Fitting a minibinder to a SnoaL-like protein from Actinopolyspora

The binder covers a patch of helix, loops and strands on a SnoaL-like domain-containing protein from Actinopolyspora, where arginines and acidic side chains mingle with hydrophobic ones. A 94-residue minibinder, it makes contact mainly through its second and fourth helices and nearby loops. All structures and binding effects here are computed, not measured.

Target sequence: MDELTKLVERLREGFAAADPEILAELWAGDEDGLVYLAGERARPLRTRDEIARYYRQALDPVGSVDTAEVTDQLVEAGEEWGRAFFRFRFAGRDEASGERFDVDVRISIFAQIRDDRWVLVHYHESSPGPL

Starting binder: GLAEFALESARRVLEDPDFDLSEAFDEFADRFEAKGGNFSEEEKIAIAGLAELLLQRANSPSQSMLRLRLRHFIFKAESAGIDQEEQYEAFLRR

In silico complex, binder last:
């Protein structure tokens, strides 16, 4: 399993556990110019601190996760840079009310090697177009 | 204060199609938590007003996580004594 495929799996695991610290640790930790564009935001988040804060806020309502699935994955990696595209379904229940949520997005990521680790530098998600 | 922030944010939601709903909610939620309780009637009306306007406007598939956060917030606010339906009705009358 190549390193970028492992990184996608770590991303999935972080969401499956609803654990914002697992997710935040996947990001480059010492640079500006990061890009995180969640589907509901008008502007990208640019720093690891902003991304970590977003993960904590977004996952705070999550009480249980019953689906965290990566499908349609395409991975291309060179020696120092790589990208992946995949579809991601994230479903479960609100921790307070028990209401169900079901998120279905397509994700593009770019990663690079820093200190012998593959880290995220770019994440863009979109929802399926209207049907 | 909290009421003033919520009312100004509500105005922006109604008037500015490019207003960043997620950023506004982030700041609002922080202020709500910092207040912690003991909400005045004016605060309850403003809180319910903003939350409902954000939820109504966050209606696209791309905003699913924002909607989850907003519904979660409304549930918590109701547990803290803010009747969403009643307070939103009061908001609309003003």
């Amino acid at each position: 399993m190549d390193e970028l495929t492992k990184l996608v799996e770590r991303l999935r695991e972080g969401f499956a556990a609803a654990d914002p610290e697992i997710l935040a640790e996947l990001w480059a930790g010492d640079e500006d110019g990061l890009v995180y564009l969640a589907g509901e935001r008008a502007r990208p988040l640019r720093t690891r601190d902003e991304i970590a804060r977003y993960y904590r806020q977004a996952l705070d309502p999550v009480g249980s996760v019953d689906t965290a699935e990566v499908t349609d994955q395409l991975v291309e990696a060179g020696e120092e840079w790589g990208r992946a595209f995949f579809r991601f379904r994230f479903a479960g229940r609100d921790e307070a009310s028990g209401e169900r949520f079901d998120v279905d997005v397509r994700i593009s990521i770019f990663a690079q090697i820093r200190d012998d680790r593959w880290v995220l530098v770019h994440y863009h998600e979109s929802s399926p177009g209207p049907l | 204060g909290l009421a003033e922030f919520a009312l100004e944010s509500a105005r922006r939601v109604l008037e500015d199609p490019d207003f960043d709903l997620s950023e506004a909610f982030d700041e609002f939620a922080d202020r709500f938590e910092a207040k912690g309780g003991n909400f005045s009637e004016e605060e309850k009306i403003a809180i319910a007003g903003l939350a409902e306007l954000l939820l109504q406007r966050a209606n696209s598939p791309s905003q699913s996580m924002l909607r989850l956060r907003l519904r979660h917030f409304i549930f918590k606010a109701e547990s803290a004594g803010i009747d969403q339906e009643e307070q939103y009705e009061a908001f609309l009358r003003r």

Every round makes swaps in the binder and is compared with the running best, initially the starting design.

Round 1 combines p.Asp20Gln, p.Asp30Pro, p.Arg69Ser and p.Phe75Tyr, and predicted binding is much weaker, with no reliable complex emerging. Proline removes the salt bridge from binder Asp30 to target Arg53 and may distort the second helix, though no swap can be singled out.

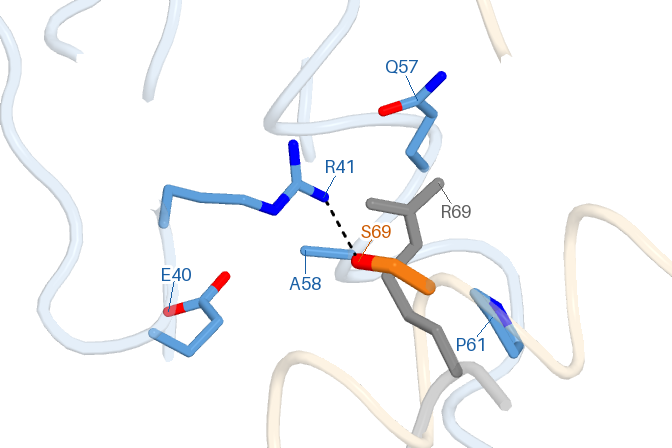
The p.Arg69Ser swap near target Arg41, Gln57 and Ala58, with the old side chain gray, the new one orange and target residues blue. In every panel, a dashed line is a polar contact in that particular model; the text counts only contacts that most of the models share.

Round 2 tries p.Leu68Ile, which underperforms badly in silico. The leucine rests against target Pro61 and Phe101, while the isoleucine variant cannot be placed with confidence. The contacts do not explain why so mild a change costs so much.

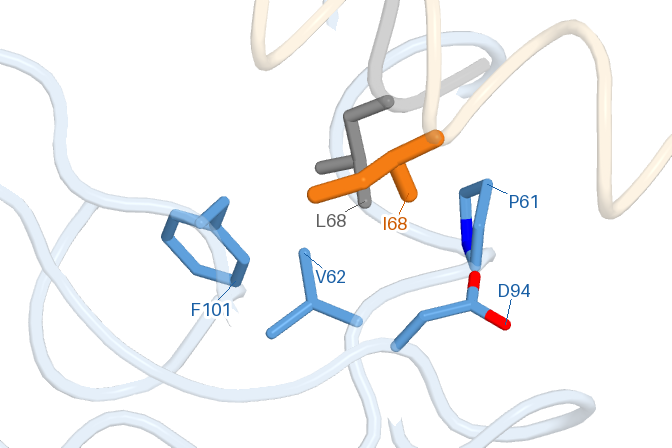
The p.Leu68Ile swap beside target Pro61 and Phe101.

In round 3, p.Asp30Pro and p.His72Trp are predicted to be strongly deleterious, leaving the binding mode uncertain. Binder His72 lies against target Pro61, Asp94 and Glu95 and hydrogen bonds to that aspartate. Tryptophan may be too bulky there, but the proline could equally be responsible.

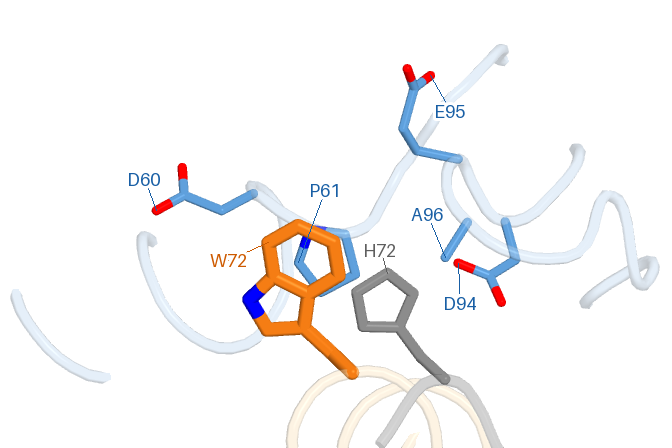
The p.His72Trp swap among target Pro61, Asp94 and Glu95.

Round 4 brings p.Ser22Asn, p.Glu23Asp, p.Asp30Glu and p.Arg69Gln, and predicted binding is sharply reduced. Glutamine would relieve the like-charge pairing of binder Arg69 with target Arg41, but the set also alters binder Ser22, which hydrogen bonds to that target arginine. Without a dependable model, the cause stays open.

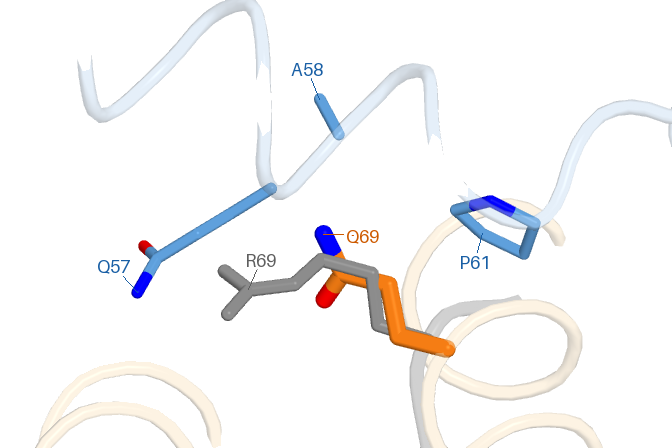
The p.Arg69Gln swap near target Gln57, Ala58 and Pro61.

Round 5 makes p.Glu23Thr, which is predicted to be neutral. The glutamate only grazes target Arg41, whereas threonine hydrogen bonds to it. Binder Ser22 meanwhile shifts its bond from that arginine to the backbone of target Glu40, so the exchange seems to break even. The running best stays.

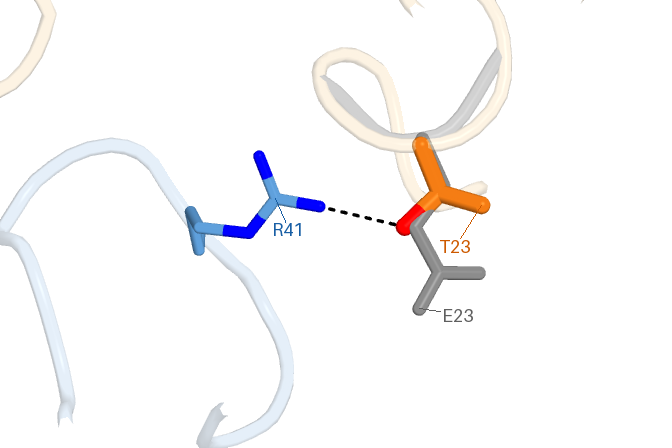
The p.Glu23Thr swap next to target Arg41.

With p.Asp30Gln, p.Pro61Asn, p.Met65Trp and p.His72Met, round 6 is expected to reduce affinity greatly. No trustworthy arrangement is found. Tryptophan may crowd the space binder Met65 fills beside target Ala58, Phe90 and Val103, and the set also removes the side chains bonding to target Arg53 and Asp94.

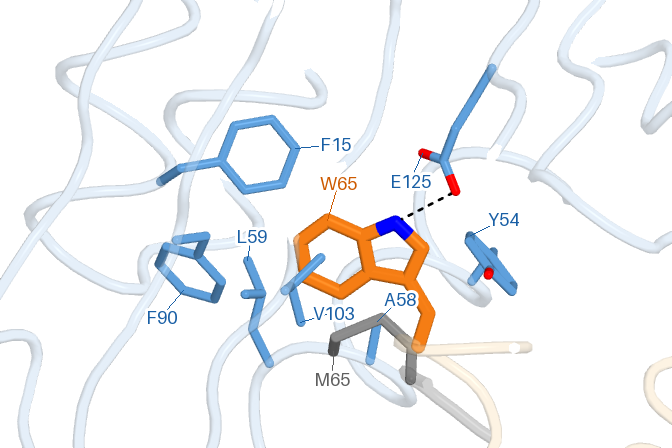
The p.Met65Trp swap near target Ala58, Phe90 and Val103.

Round 7 pairs p.Glu33Lys with p.Gln63Met and outperforms the starting design in silico. Binder position 33 makes no lasting contact before or after, and methionine leans on target Glu40 as glutamine did. Elsewhere, binder Lys76 gains a salt bridge to target Glu95. That may contribute, but the swaps' roles cannot be separated. Both enter the running best.

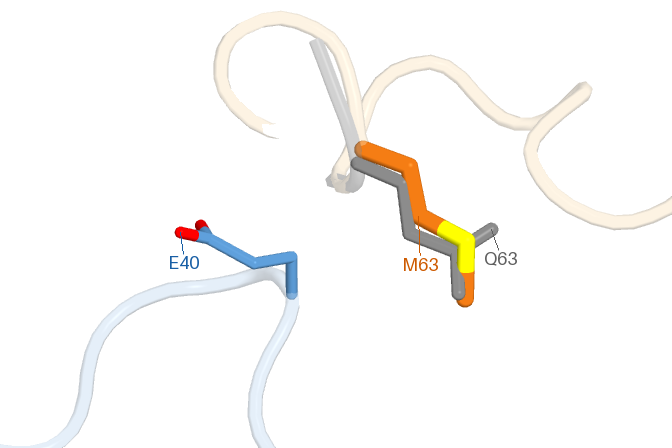
The p.Gln63Met swap against target Glu40.

Round 8 introduces p.Met65Lys, and predicted binding is stronger. The methionine touches target Ala58, Phe90 and Val103. Lysine keeps the valine contact, forms salt bridges with target Glu40 and Glu125, and hydrogen bonds to target Tyr54. It probably suits this site because its slender hydrocarbon stem lies along nonpolar surface while its charged tip reaches acidic partners. It is carried forward.

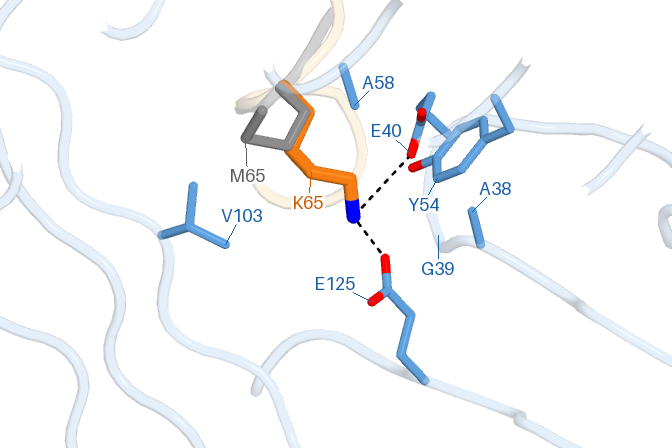
The p.Met65Lys swap with target Glu40, Tyr54, Val103 and Glu125.

For round 9, p.Ser22Phe and p.Glu23Gln are predicted to be deleterious. Phenylalanine spreads across target Glu40, Arg41, Tyr54 and Gln57 but lacks serine's hydrogen bond to the arginine. Glutamine gives up the salt bridges that binder Glu23 now makes with target Arg41 and Arg43. Binder Asp26 switches from target Arg41 to Arg53, and binder Asp20 picks up the former. The added packing apparently fails to repay the disturbed polar network.

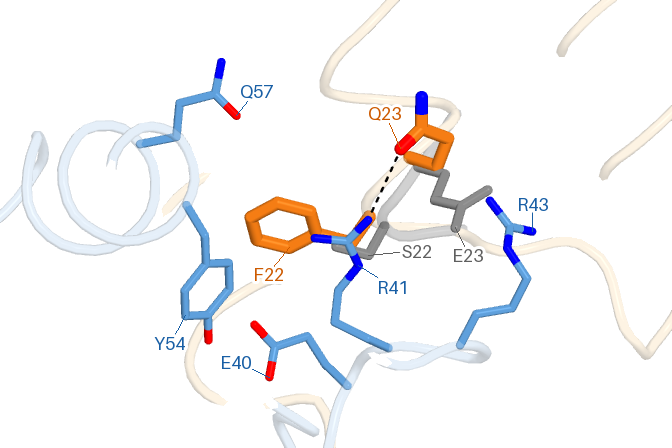
The p.Ser22Phe and p.Glu23Gln swaps near target Glu40, Arg41 and Arg43.

Round 10 revisits p.Leu68Ile, and predicted binding is essentially unchanged. Isoleucine meets target Pro61 and Phe101 just as leucine does. The contrast with round 2 suggests that the swaps adopted since then make the interface more tolerant. The running best keeps leucine.

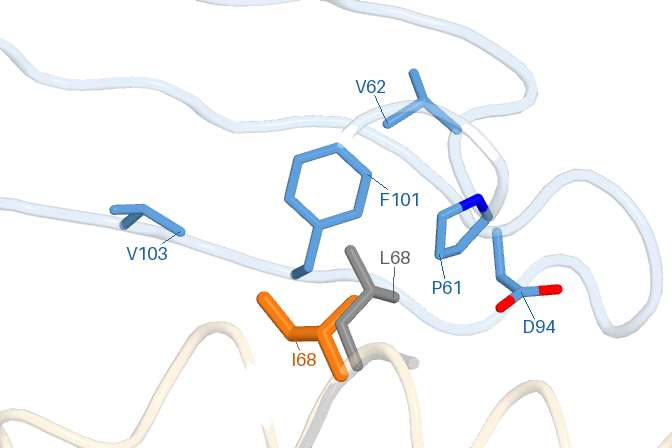
The p.Leu68Ile swap with target Pro61, Phe101 and Val103.

Round 11 applies p.Asp26Gln, p.Ser64Trp, p.Leu68Lys and p.Arg71Asn, and the variant heavily underperforms in silico, with no credible placement. The set removes salt bridges to target Arg41 and Glu99, adds bulk where serine only brushes target Asp102 and Val103, and puts charge at the hydrophobic contact with target Pro61 and Phe101. Any of these could matter.

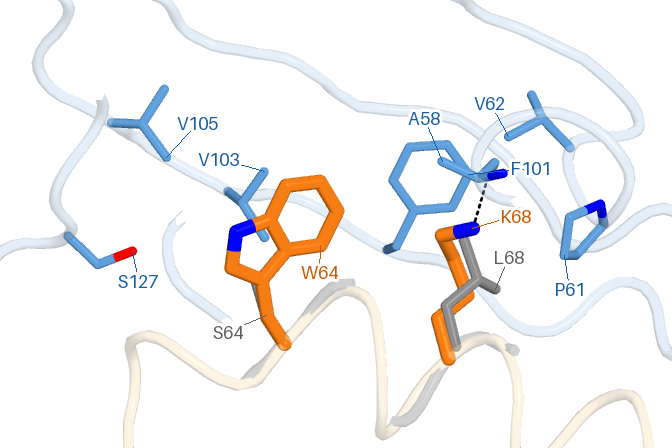
The p.Leu68Lys and p.Ser64Trp swaps near target Pro61, Phe101 and Val103.

Round 12 combines p.Asp20Tyr, p.Asp26Trp, p.Lys65Tyr and p.Phe75Met, and predicted binding is far weaker. The complex is too uncertain to inspect. Tyrosine cannot reproduce the salt bridges of binder Lys65, and the acids facing target Arg41 and Ala42 disappear too, so lost charge pairing is a plausible cause.

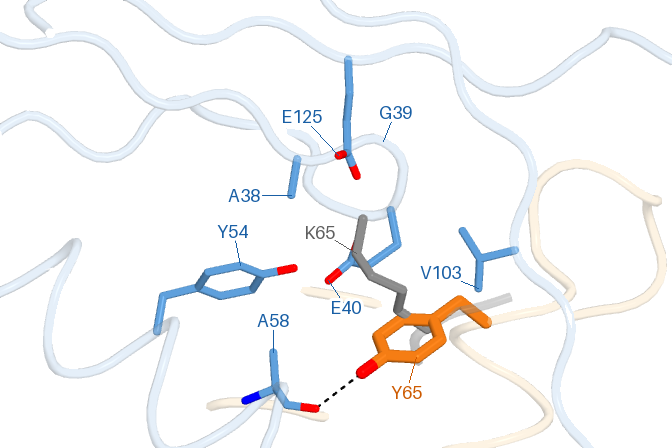
The p.Lys65Tyr swap near target Glu40, Tyr54 and Glu125.

In round 13, p.Asp26Glu, p.Ala29Tyr, p.Leu68Ile and p.Arg71Asn are expected to enhance affinity. The longer glutamate retains the salt bridge to target Arg41, and the residue now also engages target Arg53 and Gln57. Where alanine had no regular partner, tyrosine lies against target Gln57 and hydrogen bonds to target Asp60. Isoleucine preserves leucine's contacts, while asparagine drops the salt bridge to target Glu99.

Nearby, binder Asp30 bonds to target Gln57 and binder Arg69 pairs with target Glu40, although binder Ser62 loses a backbone bond to target Ser127. Broader contact with the target helix is a likely explanation, but the credit belongs to the set, and all four swaps join the running best.

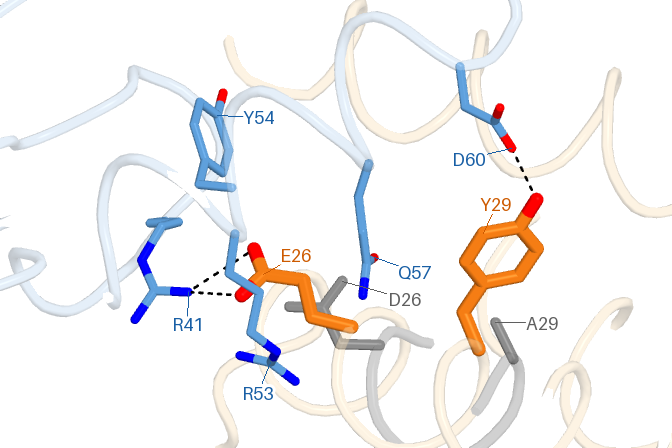
The p.Asp26Glu and p.Ala29Tyr swaps facing target Arg41, Arg53, Gln57 and Asp60.

Round 14 tests p.Phe73Leu, which is predicted to be neutral. Neither side chain holds onto the target. Binder Asp20 loses its contacts with target Ala42 and Arg43, perhaps offset by new bonds from binder Ser22 and Glu23 to target Glu40 and Arg41, respectively. The swap is not kept.

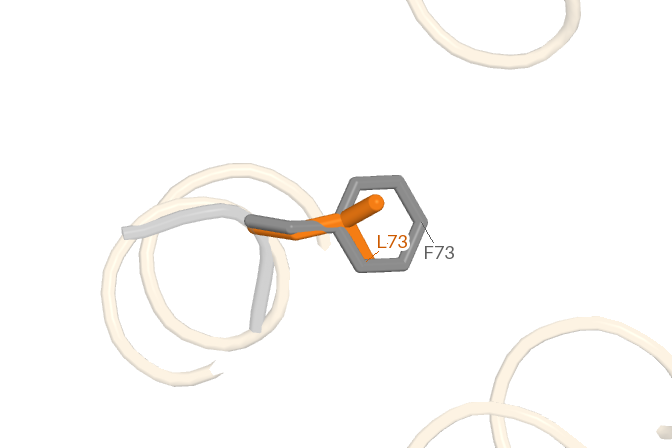
The p.Phe73Leu swap, with no target residue close enough to draw.

Round 15 makes p.Leu70Ala, and predicted binding is greatly reduced. This position has no persistent target contact in either form, yet binder Ile68 and Arg69 pull away from target Pro61, and binder Lys76 from target Ala96. The leucine may support the binder's own fold, holding the fourth helix in position.

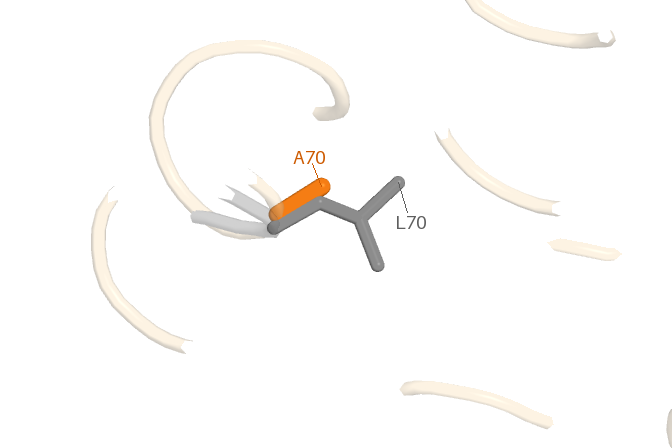
The p.Leu70Ala swap, with no target residue near enough to show.

Round 16 brings p.Ser22Tyr, p.Glu23Gln, p.Glu26Arg and p.Phe75Met, together predicted to be strongly deleterious. No convincing complex results. Binder Glu23 and Glu26 had paired with target Arg43 and Arg41, and arginine at binder position 26 would face like charges. Repulsion is a reasonable suspect, though it is not isolated.

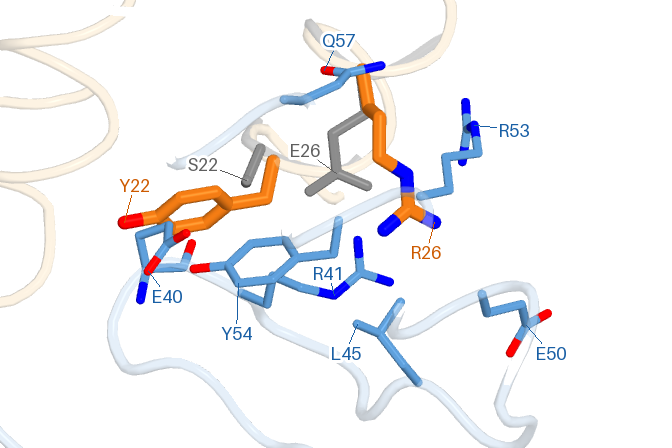
The p.Glu26Arg and p.Ser22Tyr swaps, overlaid on the earlier design's pose, near target Glu40, Arg41 and Arg53.

With p.Ser64Asp in round 17, predicted binding is about the same. Neither serine nor aspartate engages the target consistently, so the new charge presumably has little to act on. Serine stays.

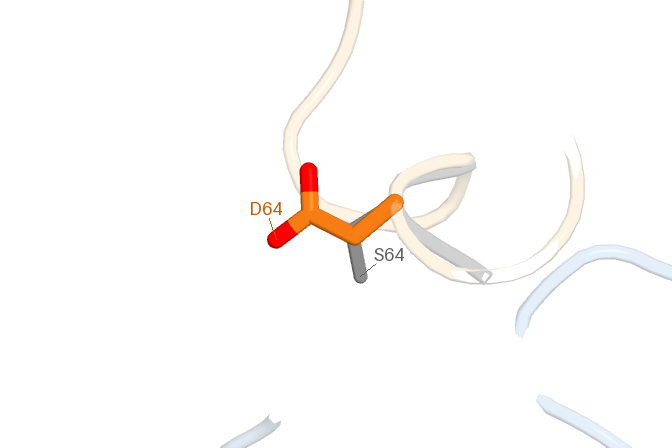
The p.Ser64Asp swap, with no target residue within drawing range.

Round 18 tries p.Glu23Trp, which performs on a par with the running best in silico and is not adopted. Tryptophan finds no stable partner, and glutamate's salt bridge to target Arg43 is lost. Binder Asp20 takes over that bridge at the cost of its bonds to the target backbone, which may explain the even result.

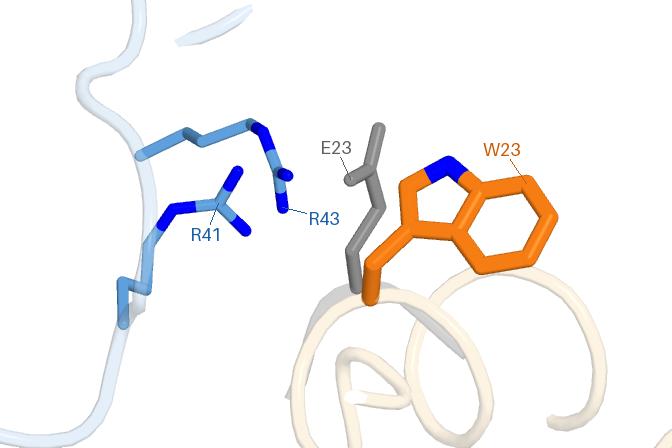
The p.Glu23Trp swap near target Arg41 and Arg43.

The best design overall comes from round 13. It carries p.Asp26Glu, p.Ala29Tyr, p.Glu33Lys, p.Gln63Met, p.Met65Lys, p.Leu68Ile and p.Arg71Asn, has a confidently modelled interface, and far outperforms the start in silico.

Final binder: GLAEFALESARRVLEDPDFDLSEAFEEFYDRFKAKGGNFSEEEKIAIAGLAELLLQRANSPSMSKLRIRLNHFIFKAESAGIDQEEQYEAFLRR

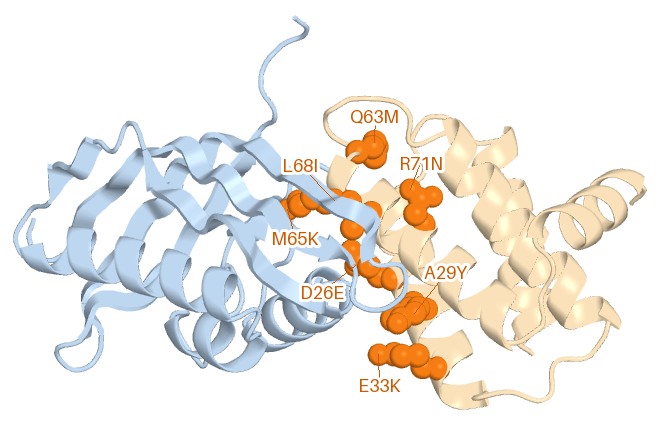
The final complex, with the target pale blue, the binder pale orange and side chains that differ from the start as orange spheres.

Against this target, the predictions favor a binder that matches charges locally. Its second helix presents acids, with Glu26 facing target Arg41 and Glu27 and Asp30 facing target Arg53, while binder Tyr29 reaches target Gln57 and Asp60. Its fourth helix offers bases, with Arg69 for target Glu40 and Lys76 for target Glu95. The clearest single gain is binder Lys65, a long, positive side chain reaching target Glu40 and Glu125.

The favored design also keeps leucine or isoleucine at binder position 68 against target Pro61 and Phe101, binder His72 bonding to target Asp94, and binder Phe75 over target Ala96 and Ser97. Binder positions 23, 64 and 73 tolerate the single swaps tried. The predictions argue against trimming binder Leu70 to alanine. More tentatively, since these came only in combinations, they disfavor proline at binder position 30, aromatics at 22 or 65, and positive charge at 26 or 68.